# Swapping side chains on a minibinder for a bacterial CBS domain protein

The target is a bacterial CBS domain-containing protein.

Target sequence: MLVKDVMIRDAVTVTRSTNLRELLDIFTKFHTSPLLPVVDNNRVFLGAITLKNVIEPFCSIPSHMMRTVKYASGGGFMINELQYINIPPDSATLFLIDDLYSKKIITVQEDDTISSAEQTMDLNRIGTLPVLKGPVFSGMLTKFDIVIGILKEKGII

Starting minibinder: MSEEYREKIKEHIRQLKKRADESGDPGEADLAELVGLMAIETMYYTIPGMTFEEAKEEIMEILES

Co-folded model of the target and the binder:
């Protein structure tokens, strides 16, 4: 069973030309800090962005008070962080994510086995991976997708 | 946006439920419930605009059918 057999194909993506307002609007639709793939016009994978990338440059909270951000999953935590963002009201459309996204992102290939992808998730203590076909963004893989793949290999579904 | 994935998740749960019902095996029913709980969380975290109540209702409707 390959990653491409179980991956999310219709995942939300952004580009380097996505402005900060557009990005924040996307984040408000999720209940955690999603990992959003950043792609170019040809869907070549450039990196990924989370709410942490936005908060750290624009937030006045001391870094030692943000120690719960790493794996915070509560909606209230995200709302509290947004309260400390100091972005001038009329300038959010002028800031692009081009300088904000992370380029060092662990990924897998769509032709990798689900076993290899699971090992990558476990080794790195992460639950979501961007999936590539060569340099091109192909989809997203979650731990749930790994479980589905295992059940399919066993003939259960 | 994410609609195809949402429907794929639900179809997987339907297949597990059907298998459990046909077998009558309590172990198969427990598996369907466990994977169903995982599906609720996955829908909630991955599908934009999804509420927990919507995800729960959609999955529990299948499991209780």
């Amino acid at each position: 069973m390959l990653v491409k057999d179980v991956m999310i194909r219709d995942a939300v993506t952004v580009t380097r030309s996505t402005n900060l307002r557009e990005l924040l609007d996307i984040f408000t639709k999720f209940h955690t800090s999603p990992l959003l793939p950043v792609v170019d016009n040809n869907r070549v994978f450039l990196g990924a962005i989370t709410l942490k990338n936005v908060i750290e440059p624009f937030c006045s909270i001391p870094s030692h008070m943000m120690r719960t951000v790493k794996y915070a999953s509560g909606g209230g935590f995200m709302i509290n962080e947004l309260q400390y963002i100091n972005i001038p009201p009329d300038s959010a459309t002028l800031f692009l994510i081009d300088d904000l996204y992370s380029k060092k992102i662990i990924t897998v290939q769509e032709d990798d086995t689900i076993s290899s992808a699971e090992q990558t998730m476990d080794l790195n203590r992460i639950g979501t991976l961007p999936v590539l076909k060569g340099p091109v963004f192909s989809g997203m893989l979650t731990k749930f997708d790994i479980v589905i793949g295992i059940l399919k290999e066993k003939g259960i579904i | 946006m994410s609609e195809e994935y949402r429907e794929k998740i639900k179809e997987h749960i339907r297949q597990l439920k059907k298998r459990a019902d046909e077998s009558g095996d309590p172990g198969e029913a427990d598996l369907a419930e466990l994977v169903g709980l995982m599906a609720i969380e996955t829908m909630y975290y991955t599908i934009p605009g999804m509420t927990f109540e919507e995800a729960k209702e959609e999955i529990m409707e299948i499991l209780e059918s």

Every structure and outcome here is a computed view of the interface, not a laboratory measurement.

## Methionine 1 to leucine, glutamate 3 to lysine, proline 48 to phenylalanine

Would these three swaps loosen the binder's predicted grip? Yes, greatly. In the starting design, our first template, Met1 touches the target's Val12, the Glu3 backbone hydrogen-bonds to its Asp10, and Pro48 rests on its Lys29 and Phe30. The mutant cannot be placed reliably, and no single swap can be blamed. The template stays.

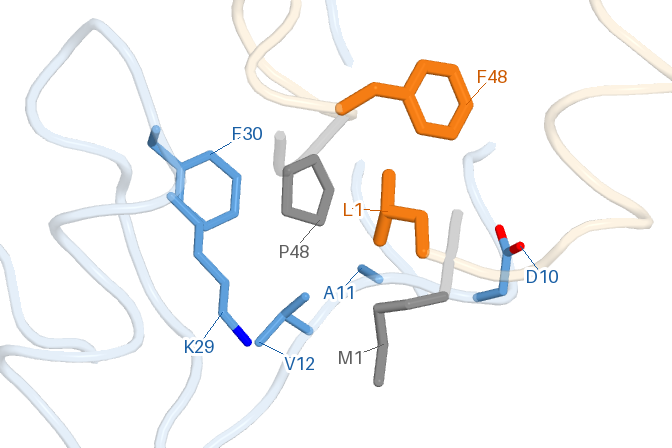
Proline 48 to phenylalanine and methionine 1 to leucine are overlaid on the earlier pose near Asp10, Val12, Lys29 and Phe30, with old side chains gray, new ones orange and target residues blue. Each close-up shows one of several predicted models, with close polar atoms joined by dashes; the discussion ignores those that don't recur across predictions.

## Valine 35 to aspartate

Is this mutant predicted to bind worse than the template? Yes, far worse, with no dependable pose. The binder's Val35, on its second helix, only grazes the target's Phe144, Ile148 and Leu151. Even so, a charge among these greasy residues would probably shed water without finding a partner.

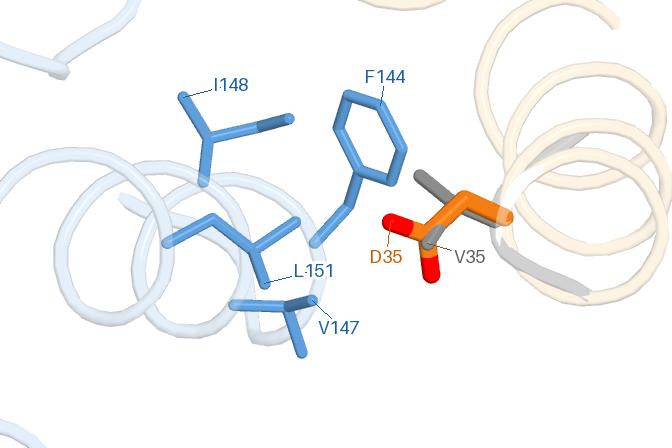
Valine 35 to aspartate is overlaid on the earlier pose beside target Phe144, Val147, Ile148 and Leu151.

## Leucine 16 to tryptophan

Is predicted binding lower or higher with this swap? Much lower. Leu16, on the binder's first helix, nestles against the target's Leu151 and Ile157, while the mutant has no convincing docked position. Tryptophan's double ring may be too large for the space.

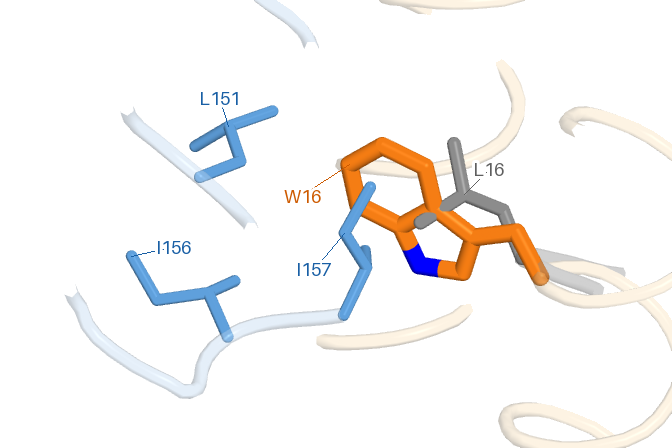
Leucine 16 to tryptophan is shown with target Leu151, Ile156 and Ile157.

## Serine 2 to tyrosine, histidine 12 to tyrosine, glutamate 28 to methionine

Could these swaps weaken the modelled interaction? Unlikely; they should strengthen it, and this mutant becomes the template.

The binder's Tyr2 keeps serine's backbone hydrogen bonds to target Asp10. It adds packing against the target's Ile8, Ala11 and Val12, plus a hydrogen bond to the Val12 backbone. Tyr12 touches target Ile148 and Ile157, as histidine did. Met28 reaches target Ile156, where glutamate had no lasting contact, and the binder's Arg19 gains a hydrogen bond to the target's Gly155 backbone. Covering more nonpolar surface plausibly helps, though this mutant alone cannot divide the credit.

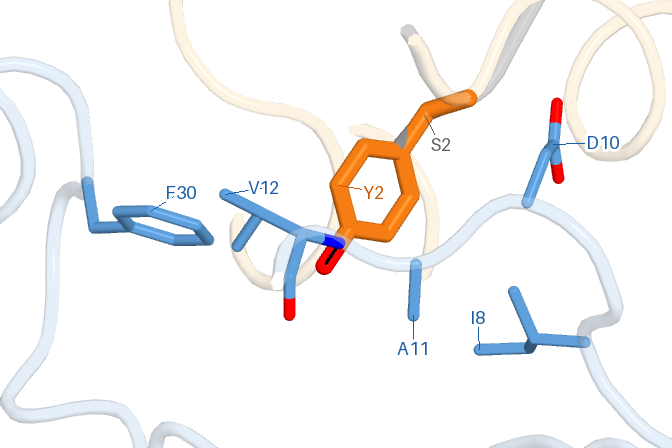
Serine 2 to tyrosine is shown with target Ile8, Asp10, Ala11, Val12 and Phe30.

## Tyrosine 2 to phenylalanine, tyrosine 5 to glutamate, isoleucine 9 to glycine

Is the binder now expected to bind more or less avidly? Far less avidly, it seems, and in a different pose. Phe2 holds none of tyrosine's contacts. Tyr5 had packed against target Ile8 and hydrogen-bonded to Asp145, whereas Glu5 lies by target Asn80. Ile9 had covered target Phe144, whereas Gly9 merely brushes target Leu82. Altering three anchors together probably undoes the original fit, so the template stays.

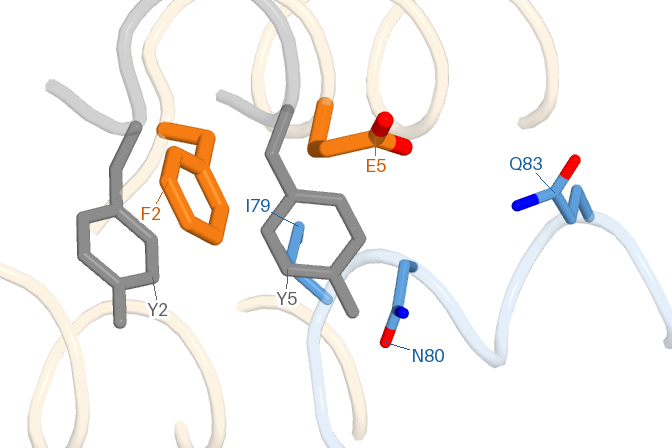
Tyrosine 5 to glutamate and tyrosine 2 to phenylalanine are shown near target Ile79, Asn80 and Gln83, with the old binder overlaid on the new pose.

## Leucine 34 to isoleucine

Would this mutant lose grip in the prediction? No, its grip would tighten, making it the new template. Neither side chain at this second-helix position steadily touches the target. Elsewhere, the binder's Glu4 now packs against target Asp10, and its Tyr5 backbone hydrogen-bonds to the same residue. The effect is presumably indirect, perhaps through how the helices sit together.

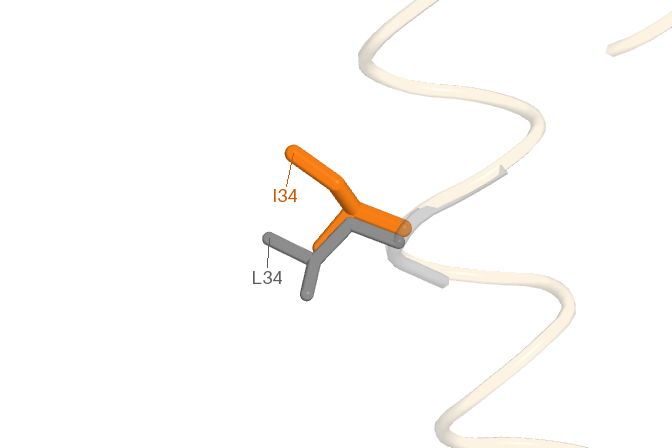
Leucine 34 to isoleucine is shown, with no target residue close enough to draw.

## Glutamate 33 to glutamine

Is this mutant a worse predicted binder than the template? Yes, so the swap is dropped. It removes a negative charge from the second helix, but neither residue keeps contact with the target, and the contacts do not explain the loss.

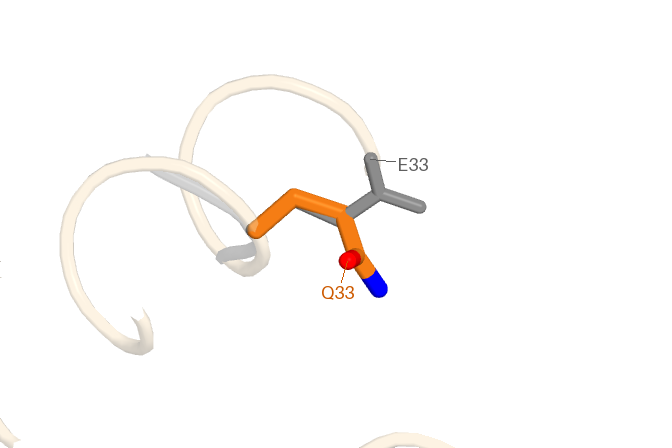
Glutamate 33 to glutamine is shown, with no target residue near enough to include.

## Leucine 16 to phenylalanine

Is computed binding lower or higher here? Neither; it is essentially the same, and leucine stays. In this template Leu16 touches target Ile157, while Phe16 also reaches Leu151 and Ile156. However, the binder's Tyr12 and Gln15 lose Ile157, and its Arg19 shifts from Ile156 to Ile157. The binder's Lys8 gains a hydrogen bond to the target's Val6 backbone. Gains and losses appear to cancel, and the site seems to accept one ring more readily than tryptophan's two.

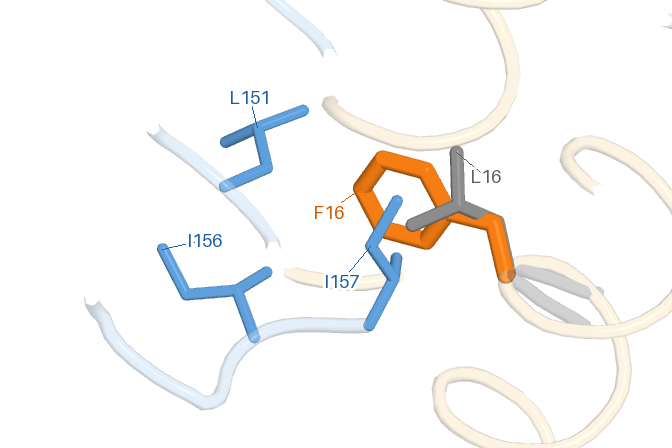
Leucine 16 to phenylalanine is shown with target Leu151, Ile156 and Ile157.

## Methionine 38 to isoleucine

Could this swap weaken the predicted interaction? Yes, it likely weakens it greatly. Met38, on the binder's second helix, spans target Phe144 and Val147, but Ile38 reaches only Phe144. A new hydrogen bond from binder Lys8 to the target's Val6 backbone does not compensate. Both side chains are hydrophobic, so methionine's length and flexibility probably make the difference.

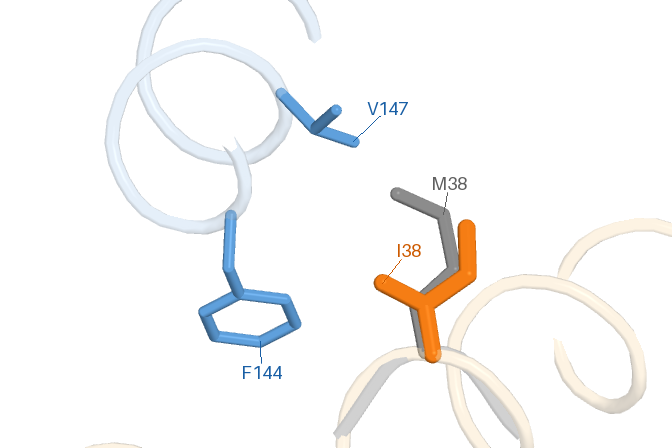
Methionine 38 to isoleucine is shown with target Phe144 and Val147.

## Tyrosine 2 to glutamate

Does the modelled binder hold on more or less avidly? Much less avidly, it seems. Glu2 touches only the target's Arg9, giving up tyrosine's packing and hydrogen bonds. The binder's Met1 also leaves target Val12, and its Glu3 and Glu4 lose their backbone bonds to target Asp10. Glutamate likely suits neither the nonpolar patch nor the nearby negative charge of Asp10.

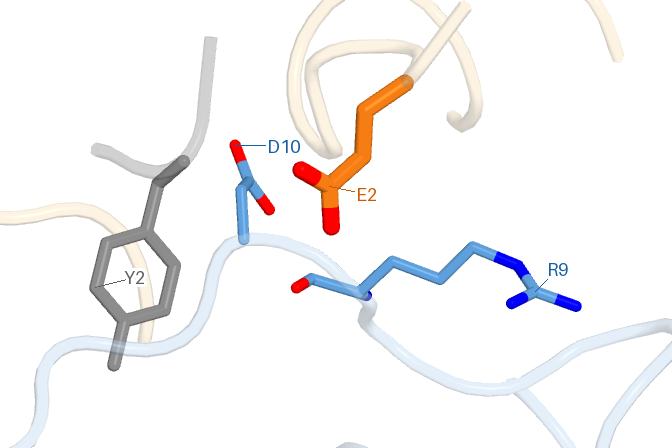
Tyrosine 2 to glutamate is shown near target Arg9 and Asp10, with the old binder overlaid on the new pose.

## Tyrosine 2 to phenylalanine, isoleucine 9 to leucine, methionine 50 to phenylalanine

Would these swaps cost the binder its expected grip? Yes, it would loosen sharply, although most contacts survive. Phe2 keeps tyrosine's packing and Asp10 bonds and also touches target Phe30, but without a hydroxyl it loses the bond to the target's Val12 backbone. Leu9 still meets target Phe144, and Phe50 retains the backbone bond to target His31. The missing hydroxyl is one suspect, but the other two swaps could matter as much.

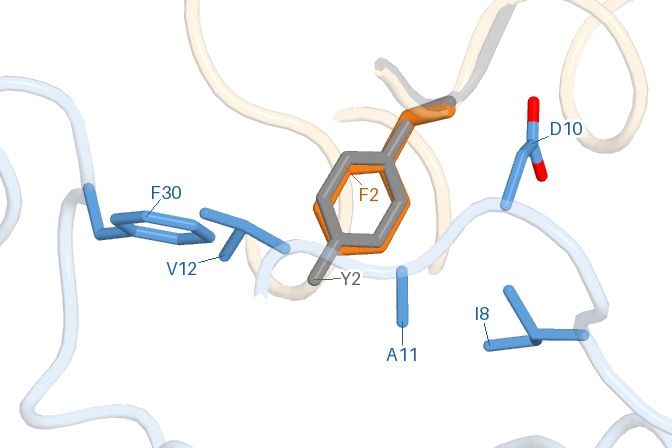
Tyrosine 2 to phenylalanine is shown with target Ile8, Asp10, Ala11, Val12 and Phe30.

## Tyrosine 2 to serine

Is the mutant with serine restored predicted to bind worse? Yes, plainly worse. Ser2 only skims target Asp10. The binder's Met1 loses target Val12, and the Asp10 contacts that its Glu4 and Tyr5 had gained disappear. This reversal isolates Tyr2 as a contributor, and suggests that it steadies its neighbors too.

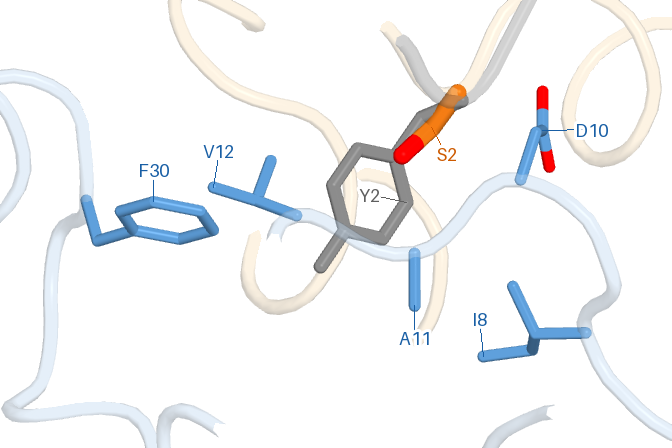
Tyrosine 2 to serine is shown with target Ile8, Asp10, Ala11, Val12 and Phe30.

## Tyrosine 2 to serine, tyrosine 5 to methionine, arginine 19 to lysine

Do these swaps lower or raise predicted binding? They lower it greatly, leaving no trustworthy pose. Besides removing Tyr2, they replace Tyr5, which hydrogen-bonds to target Thr142 and Asp145 in the template, and Arg19, which engages target Gly155 and Ile156. Methionine has no hydroxyl, and lysine offers fewer hydrogen-bond donors than arginine. Serine alone does less harm, so one or both probably add to the loss.

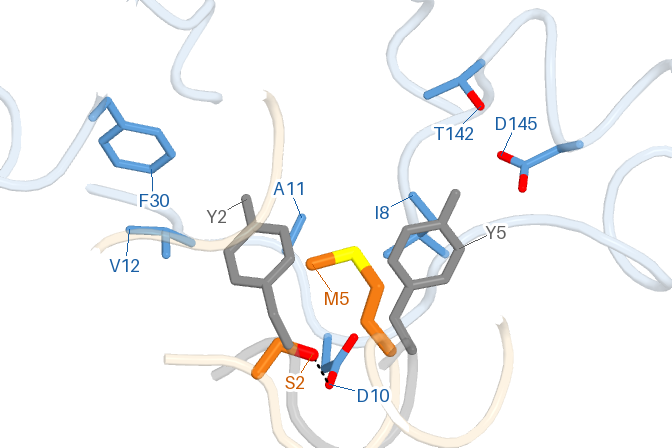
Tyrosine 5 to methionine and tyrosine 2 to serine are shown with target Ile8, Asp10, Val12, Phe30, Thr142 and Asp145.

## Tyrosine 2 to asparagine

Could asparagine weaken the computed interaction? Yes, it likely does. Asn2 keeps just a backbone hydrogen bond to target Asp10, and the binder's Glu4 and Tyr5 again lose contacts there. Like serine, asparagine can hydrogen-bond, but it is probably too short and polar to cover the target's Ile8, Ala11 and Val12.

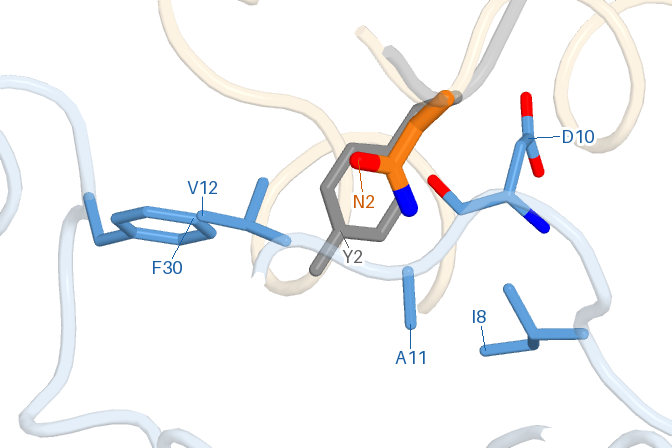
Tyrosine 2 to asparagine is shown with target Ile8, Asp10, Ala11, Val12 and Phe30.

## Leucine 37 to glutamine

Is this mutant predicted to bind more or less avidly? More avidly, it seems, and it becomes the template. Neither residue at this second-helix position has a lasting target contact, so the interface offers no explanation. A polar side chain may simply suit this part of the binder.

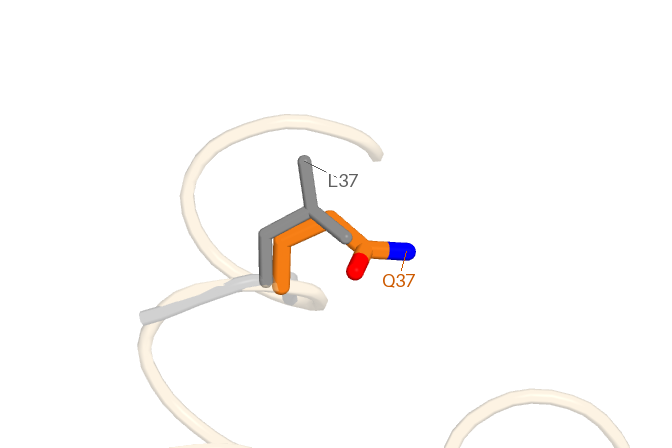
Leucine 37 to glutamine is shown, with no target residue within drawing range.

## Methionine 1 to tyrosine

Would this swap loosen the modelled grip? No, it stays about the same, and methionine is kept. Met1 touches target Val12, and Tyr1 adds Ala11. Extra packing at the chain's tip, which is probably mobile, seems to count for little.

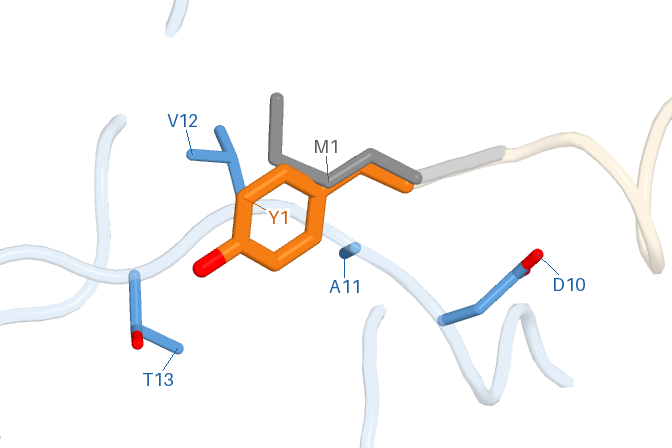
Methionine 1 to tyrosine is shown with target Asp10, Ala11, Val12 and Thr13.

## What the target asks of a binder

The best design carries serine 2 to tyrosine, histidine 12 to tyrosine, glutamate 28 to methionine, leucine 34 to isoleucine and leucine 37 to glutamine. It has a confidently modelled interface and is predicted to bind far better than the start.

Final sequence: MYEEYREKIKEYIRQLKKRADESGDPGMADLAEIVGQMAIETMYYTIPGMTFEEAKEEIMEILES

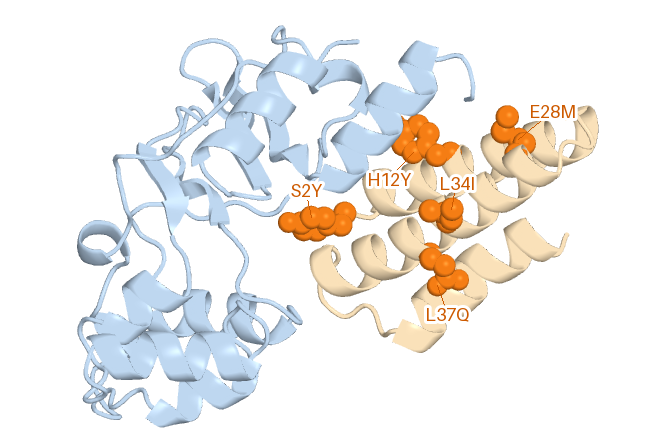
The whole final complex is shown with the target pale blue, the binder pale orange and the side chains that differ from the start as orange spheres.

At the target's loop from Ile8 to Val12, the predictions favor tyrosine at binder position 2, which combines packing with a hydrogen bond while nearby binder backbone holds Asp10. Serine, asparagine and especially glutamate fare worse. The binder's Tyr5 links this loop to target Asp145, though it is only ever swapped alongside other residues.

Along the target's surface from Phe144 to Ile157, they favor hydrophobic side chains of fitting shape: methionine at binder position 38, leucine or phenylalanine at 16, and uncharged valine at 35. The binder's Ile9, Tyr12, Arg19 and Met28 also line this surface, and its residues 44, 45 and 48 to 50 meet target Lys29 to Thr32, but none is tested alone.

Away from the target, the predictions prefer Ile34, Gln37 and the original Glu33 in the binder. At the interface, they argue most strongly against a negative charge at position 2 or 35, tryptophan at 16, and a shorter, branched side chain such as isoleucine at 38.